# Shaping a nanobody against a DUF503 protein

The target is a DUF503-containing protein from Thermodesulfobacteriota, or possibly one domain of it: MFVGVSQILMRLPENHSLKGKRRVIHQIVDRVKNRFNVSIAEVGAHDRWQTIQLGLCKVGLNENKVQAEINKVVDFINDMNLTEIIDAEIEIISFSTRTTVYEKLSPCL

The starting binder is a nanobody (VHH) of 114 residues: QVQLVESGGGLVQAEGSLRLSCLVSGDVFSDYSMGWYRQAPGKQREFVARINPSGSIKYADSVRGRFTISKDNSKKTLYLQMGSLQPEDTAVYYCRLGWGPNYWGQGTQVTVSS

This is the structural model for those sequences.
Amino acid sequence: MFVGVSQILMRLPENHSLKGKRRVIHQIVDRVKNRFNVSIAEVGAHDRWQTIQLGLCKVGLNENKVQAEINKVVDFINDMNLTEIIDAEIEIISFSTRTTVYEKLSPCL
Amino acid sequence: QVQLVESGGGLVQAEGSLRLSCLVSGDVFSDYSMGWYRQAPGKQREFVARINPSGSIKYADSVRGRFTISKDNSKKTLYLQMGSLQPEDTAVYYCRLGWGPNYWGQGTQVTVSS
Repeated sequence: MFVGVSQILMRLPENHSLKGKRRVIHQIVDRVKNRFNVSIAEVGAHDRWQTIQLGLCKVGLNENKVQAEINKVVDFINDMNLTEIIDAEIEIISFSTRTTVYEKLSPCL
Repeated sequence: QVQLVESGGGLVQAEGSLRLSCLVSGDVFSDYSMGWYRQAPGKQREFVARINPSGSIKYADSVRGRFTISKDNSKKTLYLQMGSLQPEDTAVYYCRLGWGPNYWGQGTQVTVSS
């Protein structure tokens, strides 16, 4: 199985309050969660009025499909025109299926 | 395997025009958004234009009205038509596929002389 992880760094150059920033974050997070099966949250820049750092992840069986889905989420955020995306780091992490572990844990049952 | 090959850069006089091309190899052309970025000497790489699979287009304010992004799915080619070129448009222009670090072209030099 694969886990896709992304950190999305964005600017909000005309924002002048933490309240305004939180409103934009809620808008983005809510719309992403309604459209996509991903986990998404603010993960940094908490004290910056004009910077948003979001983290997102997706689990799947196919590496290419996980990467394509993460790219679709970033495109979706970009198309909202609420922020300027500065950078979107994407990493795909591979994990083994746990079949062998189950066999090892139950040798005498 | 995905490769991006840019072409069409060169030397042009101010107010001139150039058309950049980016040929994409592999089966991913229609699945990802594509864009153009540029980097002038001593400056950070900056966004120029982007087109999504849906056909939605964005431009940087500095090029709006002068540059046109387009693509030809049958030729797997992204284009940037650059008009009314100025010396400040001088940069290396890069083609990008999707988001993340893995899909950049090698760049093509555009030089605008006065």

Residues are numbered sequentially along each chain, without an antibody numbering scheme. All structures and binding effects here are computed rather than measured, and they may be mistaken.

The site consists of a target helix and a neighbouring strand. The helix presents polar side chains, including Asn71, Asp75, Asn78 and Asp79, while Val74 of the helix and Ile85 and Ala88 of the strand form a nonpolar patch.

The binder starts with all three of its complementarity-determining regions (CDRs) on this surface. CDR1 and CDR2 meet the helix, and CDR3 reaches across to the strand. Each candidate adds binder mutations to the running best, which at first is the starting design.

## CDR1 and CDR2 along the helix

Tyr32Asn/Tyr103Lys comes out behind the starting design in the prediction. The binder's Tyr32 ring originally rests against target Ala68 and Asn71, while Tyr103 in CDR3 only grazes target Gln67. The mutant cannot be placed reliably on the target, so its contacts are unknown. Losing the broad ring at position 32 is a plausible cost, although the new lysine may also matter.

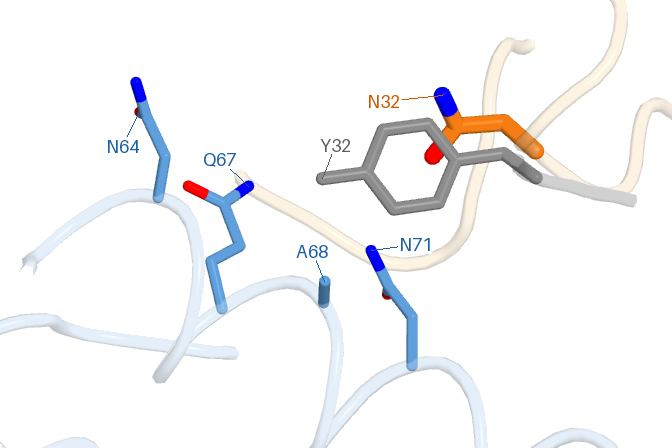
Tyr32Asn is shown with the old side chain in gray, the new one in orange, and target Asn64, Gln67, Ala68 and Asn71 in blue. Throughout, dashed lines are the polar contacts of just the one model drawn; the description keeps to bonds found in a majority of the models.

With Tyr32Thr/Arg50Asn, predicted binding is weaker. The short threonine makes no lasting contact where tyrosine lay on the helix, and position 50 is marginal to the interface with either residue. Hydrogen bonds appear from binder Asn52, Ser54 and Arg96 to target Asn78, Asp79 and the Ala88 backbone, respectively, while binder Trp99 stops leaning on Asn78. The added polar contacts apparently do not repay the lost packing.

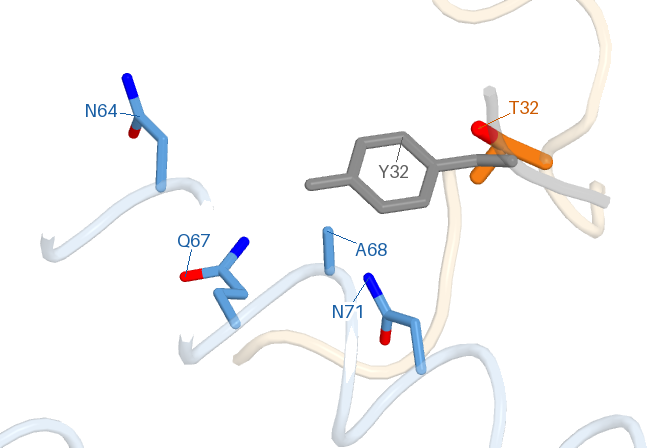
Tyr32Thr is shown beside target Asn64, Gln67, Ala68 and Asn71.

Arg50Ala/Pro53Leu gives a large predicted loss. In the running best, both CDR2 residues only brush target Asp75, with Arg50 also near Asn78. The mutant has no dependable binding arrangement, so contacts say little. Proline restricts the backbone, and one possible cause is a change in loop shape.

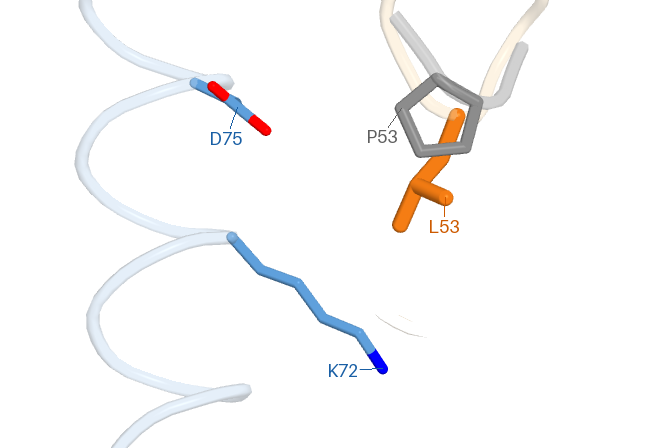
Pro53Leu is shown near target Lys72 and Asp75.

Tyr32Phe/Arg50Tyr is predicted to be deleterious. Phenylalanine keeps the ring against target Ala68 and Asn71 and also reaches Gln67, and the new Tyr50 forms a hydrogen bond with target Asp75. These contacts do not explain the loss, and they show that more contacts need not mean a better prediction. Removing the hydroxyl at 32, or a positive charge near Asp75, may carry a cost. The starting design remains the running best.

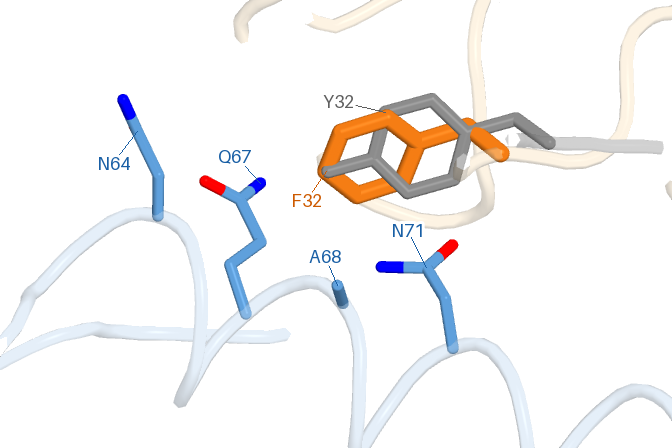
Tyr32Phe is shown against target Asn64, Gln67, Ala68 and Asn71.

## CDR3 and the CDR2 flank

The modelled interaction gets much weaker with Ser56Asn/Trp99Phe. Binder Ser56 is peripheral, just reaching target Asp79. Trp99, however, lies against target Asn71, Val74, Asn78, Ile85 and Ala88, and hydrogen-bonds to Asp75 through its side chain and to Asn71 through its backbone. The mutant's placement is uncertain. Phenylalanine is smaller and lacks the indole NH, so it probably cannot both cover the nonpolar patch and satisfy the aspartate.

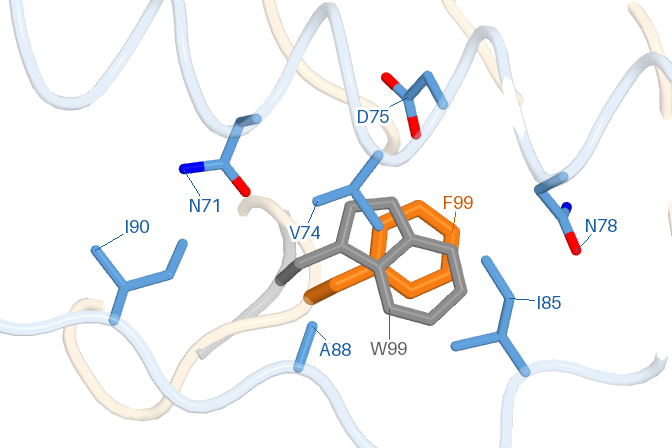
Trp99Phe is shown among target Asn71, Val74, Asp75, Asn78, Ile85, Ala88 and Ile90.

Lys58Arg/Gly98Ser comes out far behind in the prediction. Binder Lys58 originally hydrogen-bonds to target Asn81 and to the side chain and backbone of Asn78, whereas Gly98 scarcely meets Asn71. No trustworthy complex emerges for the mutant. Arginine keeps the charge but changes the donor geometry, and serine may crowd or strain the loop beside Trp99. Either could be responsible.

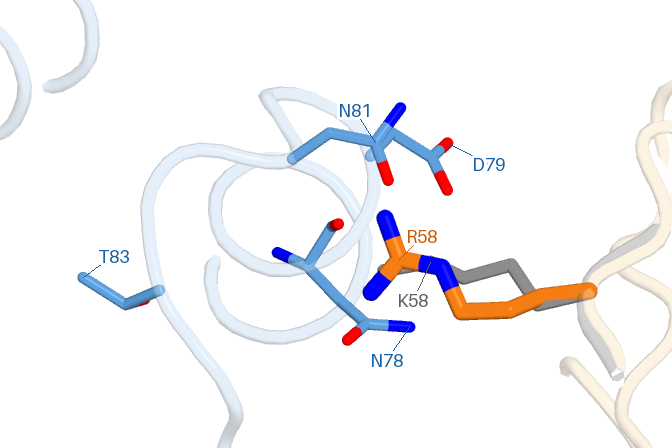
Lys58Arg is laid onto the earlier design's pose, near target Asn78, Asp79, Asn81 and Thr83.

For Gly98Leu/Tyr103Asp, predicted binding is much weaker. The original residues make only glancing contact with target Asn71 and Gln67, and the mutant finds no clear position, so contacts explain little. Leucine may disturb a turn that needs glycine, and aspartate adds negative charge to a binder facing an acidic site.

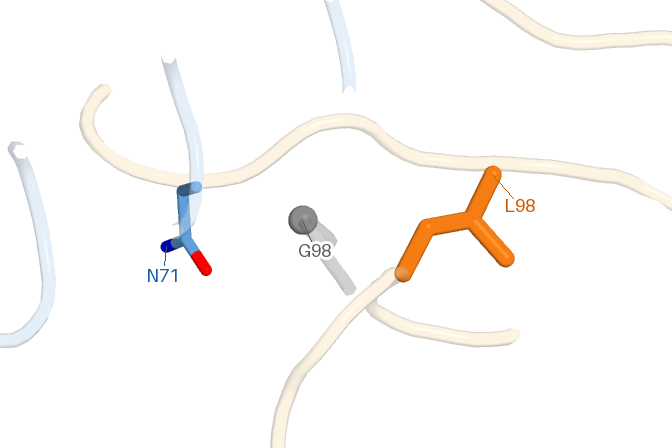
Gly98Leu is shown next to target Asn71.

## Position 52 and the sides of CDR3

Asn52Tyr/Tyr103Gln comes out ahead in the prediction. Binder Asn52 had a hydrogen bond to target Asp79. Tyrosine instead lays its ring on Asp75 and Asn78 and hydrogen-bonds to Asn78, while binder Ser54 takes over at Asp79. A ring with a polar tip plausibly suits this helix because it adds packing and still offers a hydrogen-bond partner. Gln103 stays at the fringe near target Gln67, but its contribution cannot be separated.

Nearby binder residues adjust. The Ser33 backbone gains a hydrogen bond to target Asp75, Lys58 loses its bonds to Asn78, and Trp99 trades packing on Asn78 for Asp87. Both mutations enter the running best.

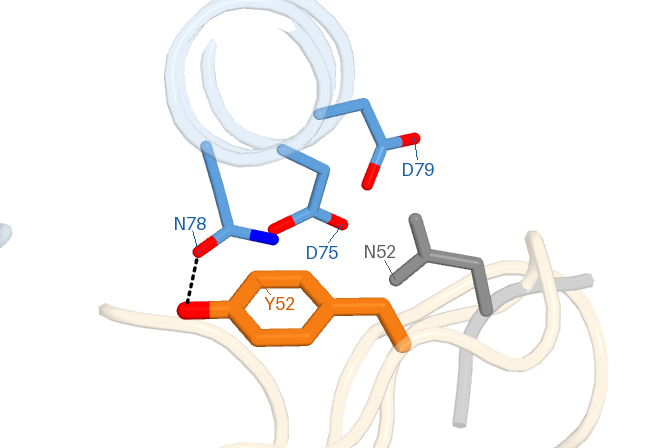
Asn52Tyr is shown with target Asp75, Asn78 and Asp79.

Added to that design, Arg96Asn/Pro101Met is predicted to be beneficial. Binder Arg96 had formed salt bridges with target Asp87 and Glu89, and Asn96 has no stable partner on the target. Pro101 had rested on Ile90 of the strand, whereas the flexible Met101 lies against Gln67 of the helix.

Binder Gly100 regains a backbone-to-backbone hydrogen bond with target Ala88 that the starting design also had. Meanwhile, binder Ser33 loses its bonds to Asp75, and Trp99 loses contact with Ile90. A better seating of CDR3 along the strand may outweigh these losses, salt bridges included. The running best now carries Asn52Tyr/Arg96Asn/Pro101Met/Tyr103Gln.

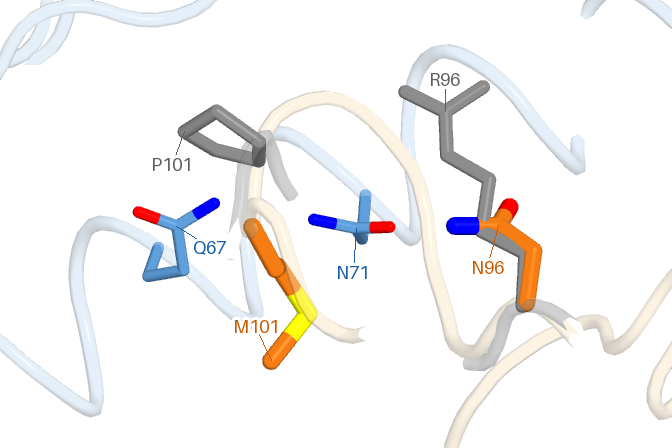
Pro101Met and Arg96Asn are shown with target Gln67 and Asn71, with the old binder laid onto the new pose.

Gly100Gln/Met101Tyr brings a large predicted loss against this running best. It replaces both the glycine bonded to target Ala88 and the methionine on Gln67, and the resulting complex is too uncertain to read. A backbone bond can depend on residue identity, and glycine may allow a conformation here that glutamine disfavors. The stiff tyrosine ring could also fit poorly.

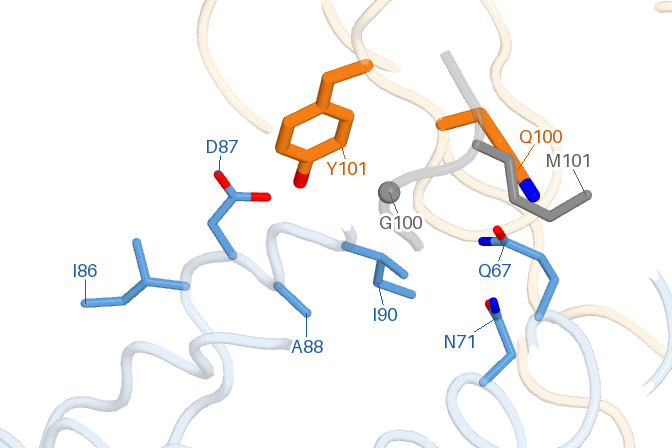
Met101Tyr and Gly100Gln are laid onto the earlier design's pose, beside target Gln67, Asn71, Ile86, Asp87, Ala88 and Ile90.

## Facing target Asp75 and Asn78

For Ser33Thr/Tyr52Leu, predicted binding is far weaker. Binder Ser33 now only skims target Asp75, while Tyr52 covers Asp75 and Asn78. The mutant has no reliable placement. Leucine cannot reproduce tyrosine's flat face or its hydrogen bond to Asn78, which suggests that nonpolar bulk alone is insufficient, though the branched threonine may share the blame.

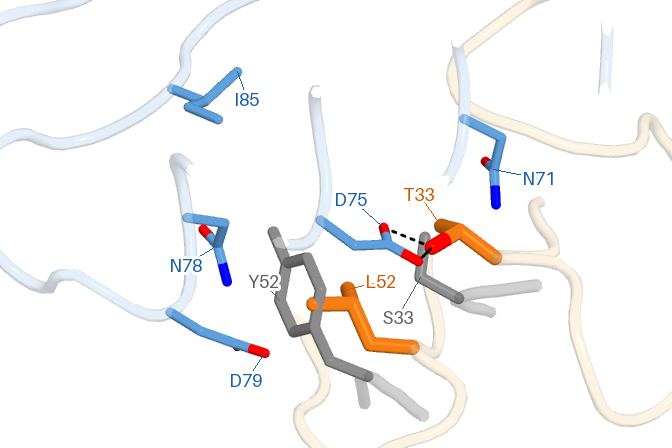
Tyr52Leu and Ser33Thr are shown with target Asn71, Asp75, Asn78, Asp79 and Ile85.

Tyr52Lys/Lys58Tyr falls far behind in the prediction. The exchange removes the binder's ring from target Asp75 and Asn78, along with the lysine that bonds to Asn81, and leaves the binding geometry unresolved. A lysine near aspartates might look attractive, but any benefit from its charge seems unable to offset the paired changes.

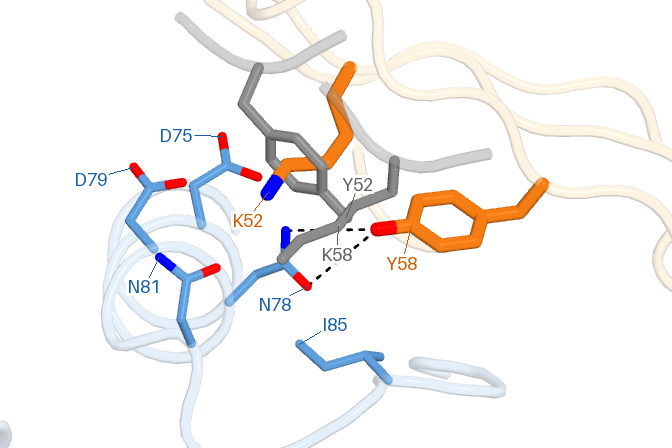
Tyr52Lys and Lys58Tyr are shown with target Asp75, Asn78, Asp79, Asn81 and Ile85.

## The CDR3 tip and position 33

Gly98Leu/Met101Leu makes the modelled interaction much weaker. Binder Gly98 has only slight contact with target Asn71 and Met101 rests on Gln67; where the leucines would sit is unclear. Gly98Leu has now accompanied a large predicted loss with different partner mutations, which points toward a need for glycine without isolating it.

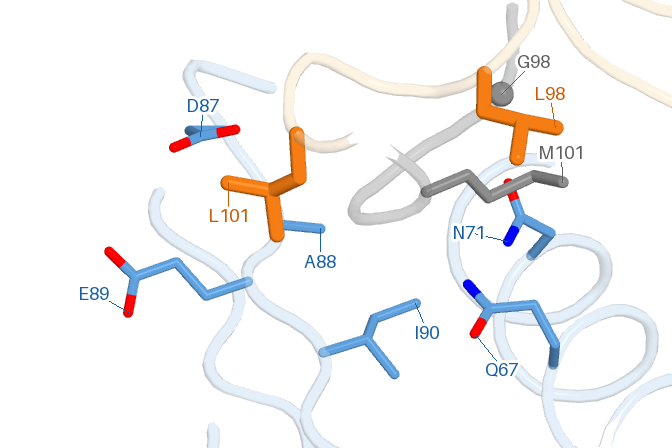
Met101Leu and Gly98Leu are laid onto the earlier design's pose, with target Gln67, Asn71 and Asp87 through Ile90.

Ser33His/Met101Tyr is predicted to be strongly deleterious. Rings replace the small serine near target Asp75 and the pliable methionine on Gln67, and no convincing complex results. Crowding at either position is possible. Every replacement of Met101 tried is consistent with a preference for an unbranched chain, although each comes with a second mutation.

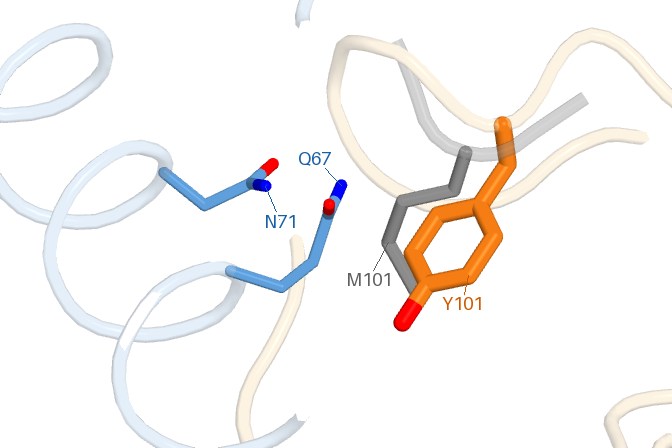
Met101Tyr is shown beside target Gln67 and Asn71.

Trp99Gly/Gly100Trp leads to a large predicted loss. In the running best, Trp99 covers target Val74, Ile85, Asp87 and Ala88, and Gly100 pairs with the Ala88 backbone. The mutant cannot be positioned with confidence. Moving the indole along by one residue probably uncovers the patch and puts bulk where the loop approaches the strand.

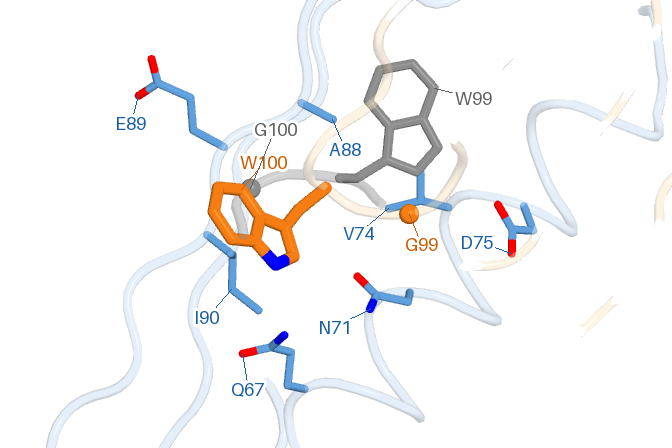
Trp99Gly and Gly100Trp are shown among target Gln67, Asn71, Val74, Asp75, Ala88, Glu89 and Ile90.

Ser33Asp/Trp99Phe leaves predicted binding much weaker. It removes the indole that hydrogen-bonds to target Asp75 and introduces a negative charge near that same residue. With no settled model of the mutant, repulsion and reduced packing remain inferences, but the result agrees with the earlier candidate containing Trp99Phe.

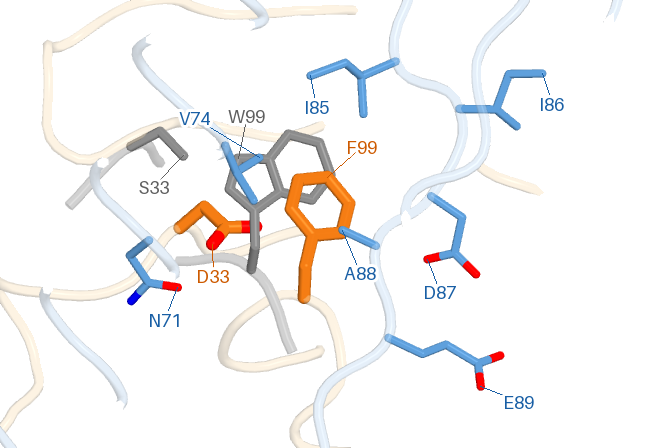
Trp99Phe and Ser33Asp are shown with target Asn71, Val74 and Ile85 through Glu89.

## The whole interface

The best design overall carries Asn52Tyr/Arg96Asn/Pro101Met/Tyr103Gln. It comes out far ahead of the start in the prediction, and its interface is modelled with confidence.

Its sequence is: QVQLVESGGGLVQAEGSLRLSCLVSGDVFSDYSMGWYRQAPGKQREFVARIYPSGSIKYADSVRGRFTISKDNSKKTLYLQMGSLQPEDTAVYYCNLGWGMNQWGQGTQVTVSS

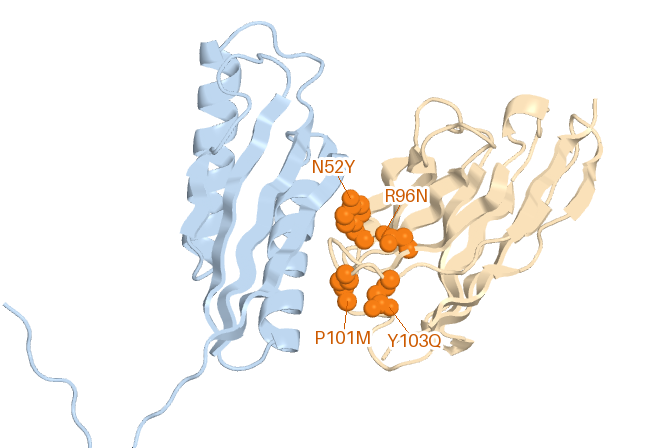
The whole final complex is shown with the target in pale blue, the binder in pale orange, and the side chains that differ from the start as orange spheres.

The predictions favor a binder that spans helix and strand with tryptophan at position 99. Its ring covers the patch around target Val74, Ile85 and Ala88, its NH bonds to Asp75, and its backbone bonds to Gln67 and Asn71. Glycine is favored on both sides, with Gly100 pairing with the target strand. A flexible methionine at 101, against target Gln67, is favored in combination with a neutral asparagine at 96.

Along the helix, the predictions favor tyrosine at binder position 32, on target Ala68 and Asn71, and at 52, on Asp75 and Asn78, the latter introduced together with Gln103. Binder Ser54 and Lys58 supply hydrogen bonds to target Asp79 and Asn81.

The predictions argue against shrinking or moving Trp99, giving its neighbouring glycines side chains, enlarging Ser33, or replacing Tyr32, Arg50, Tyr52, Pro53 or Lys58 with the residues tried. Because all mutations come in pairs, these preferences for single positions are inferred.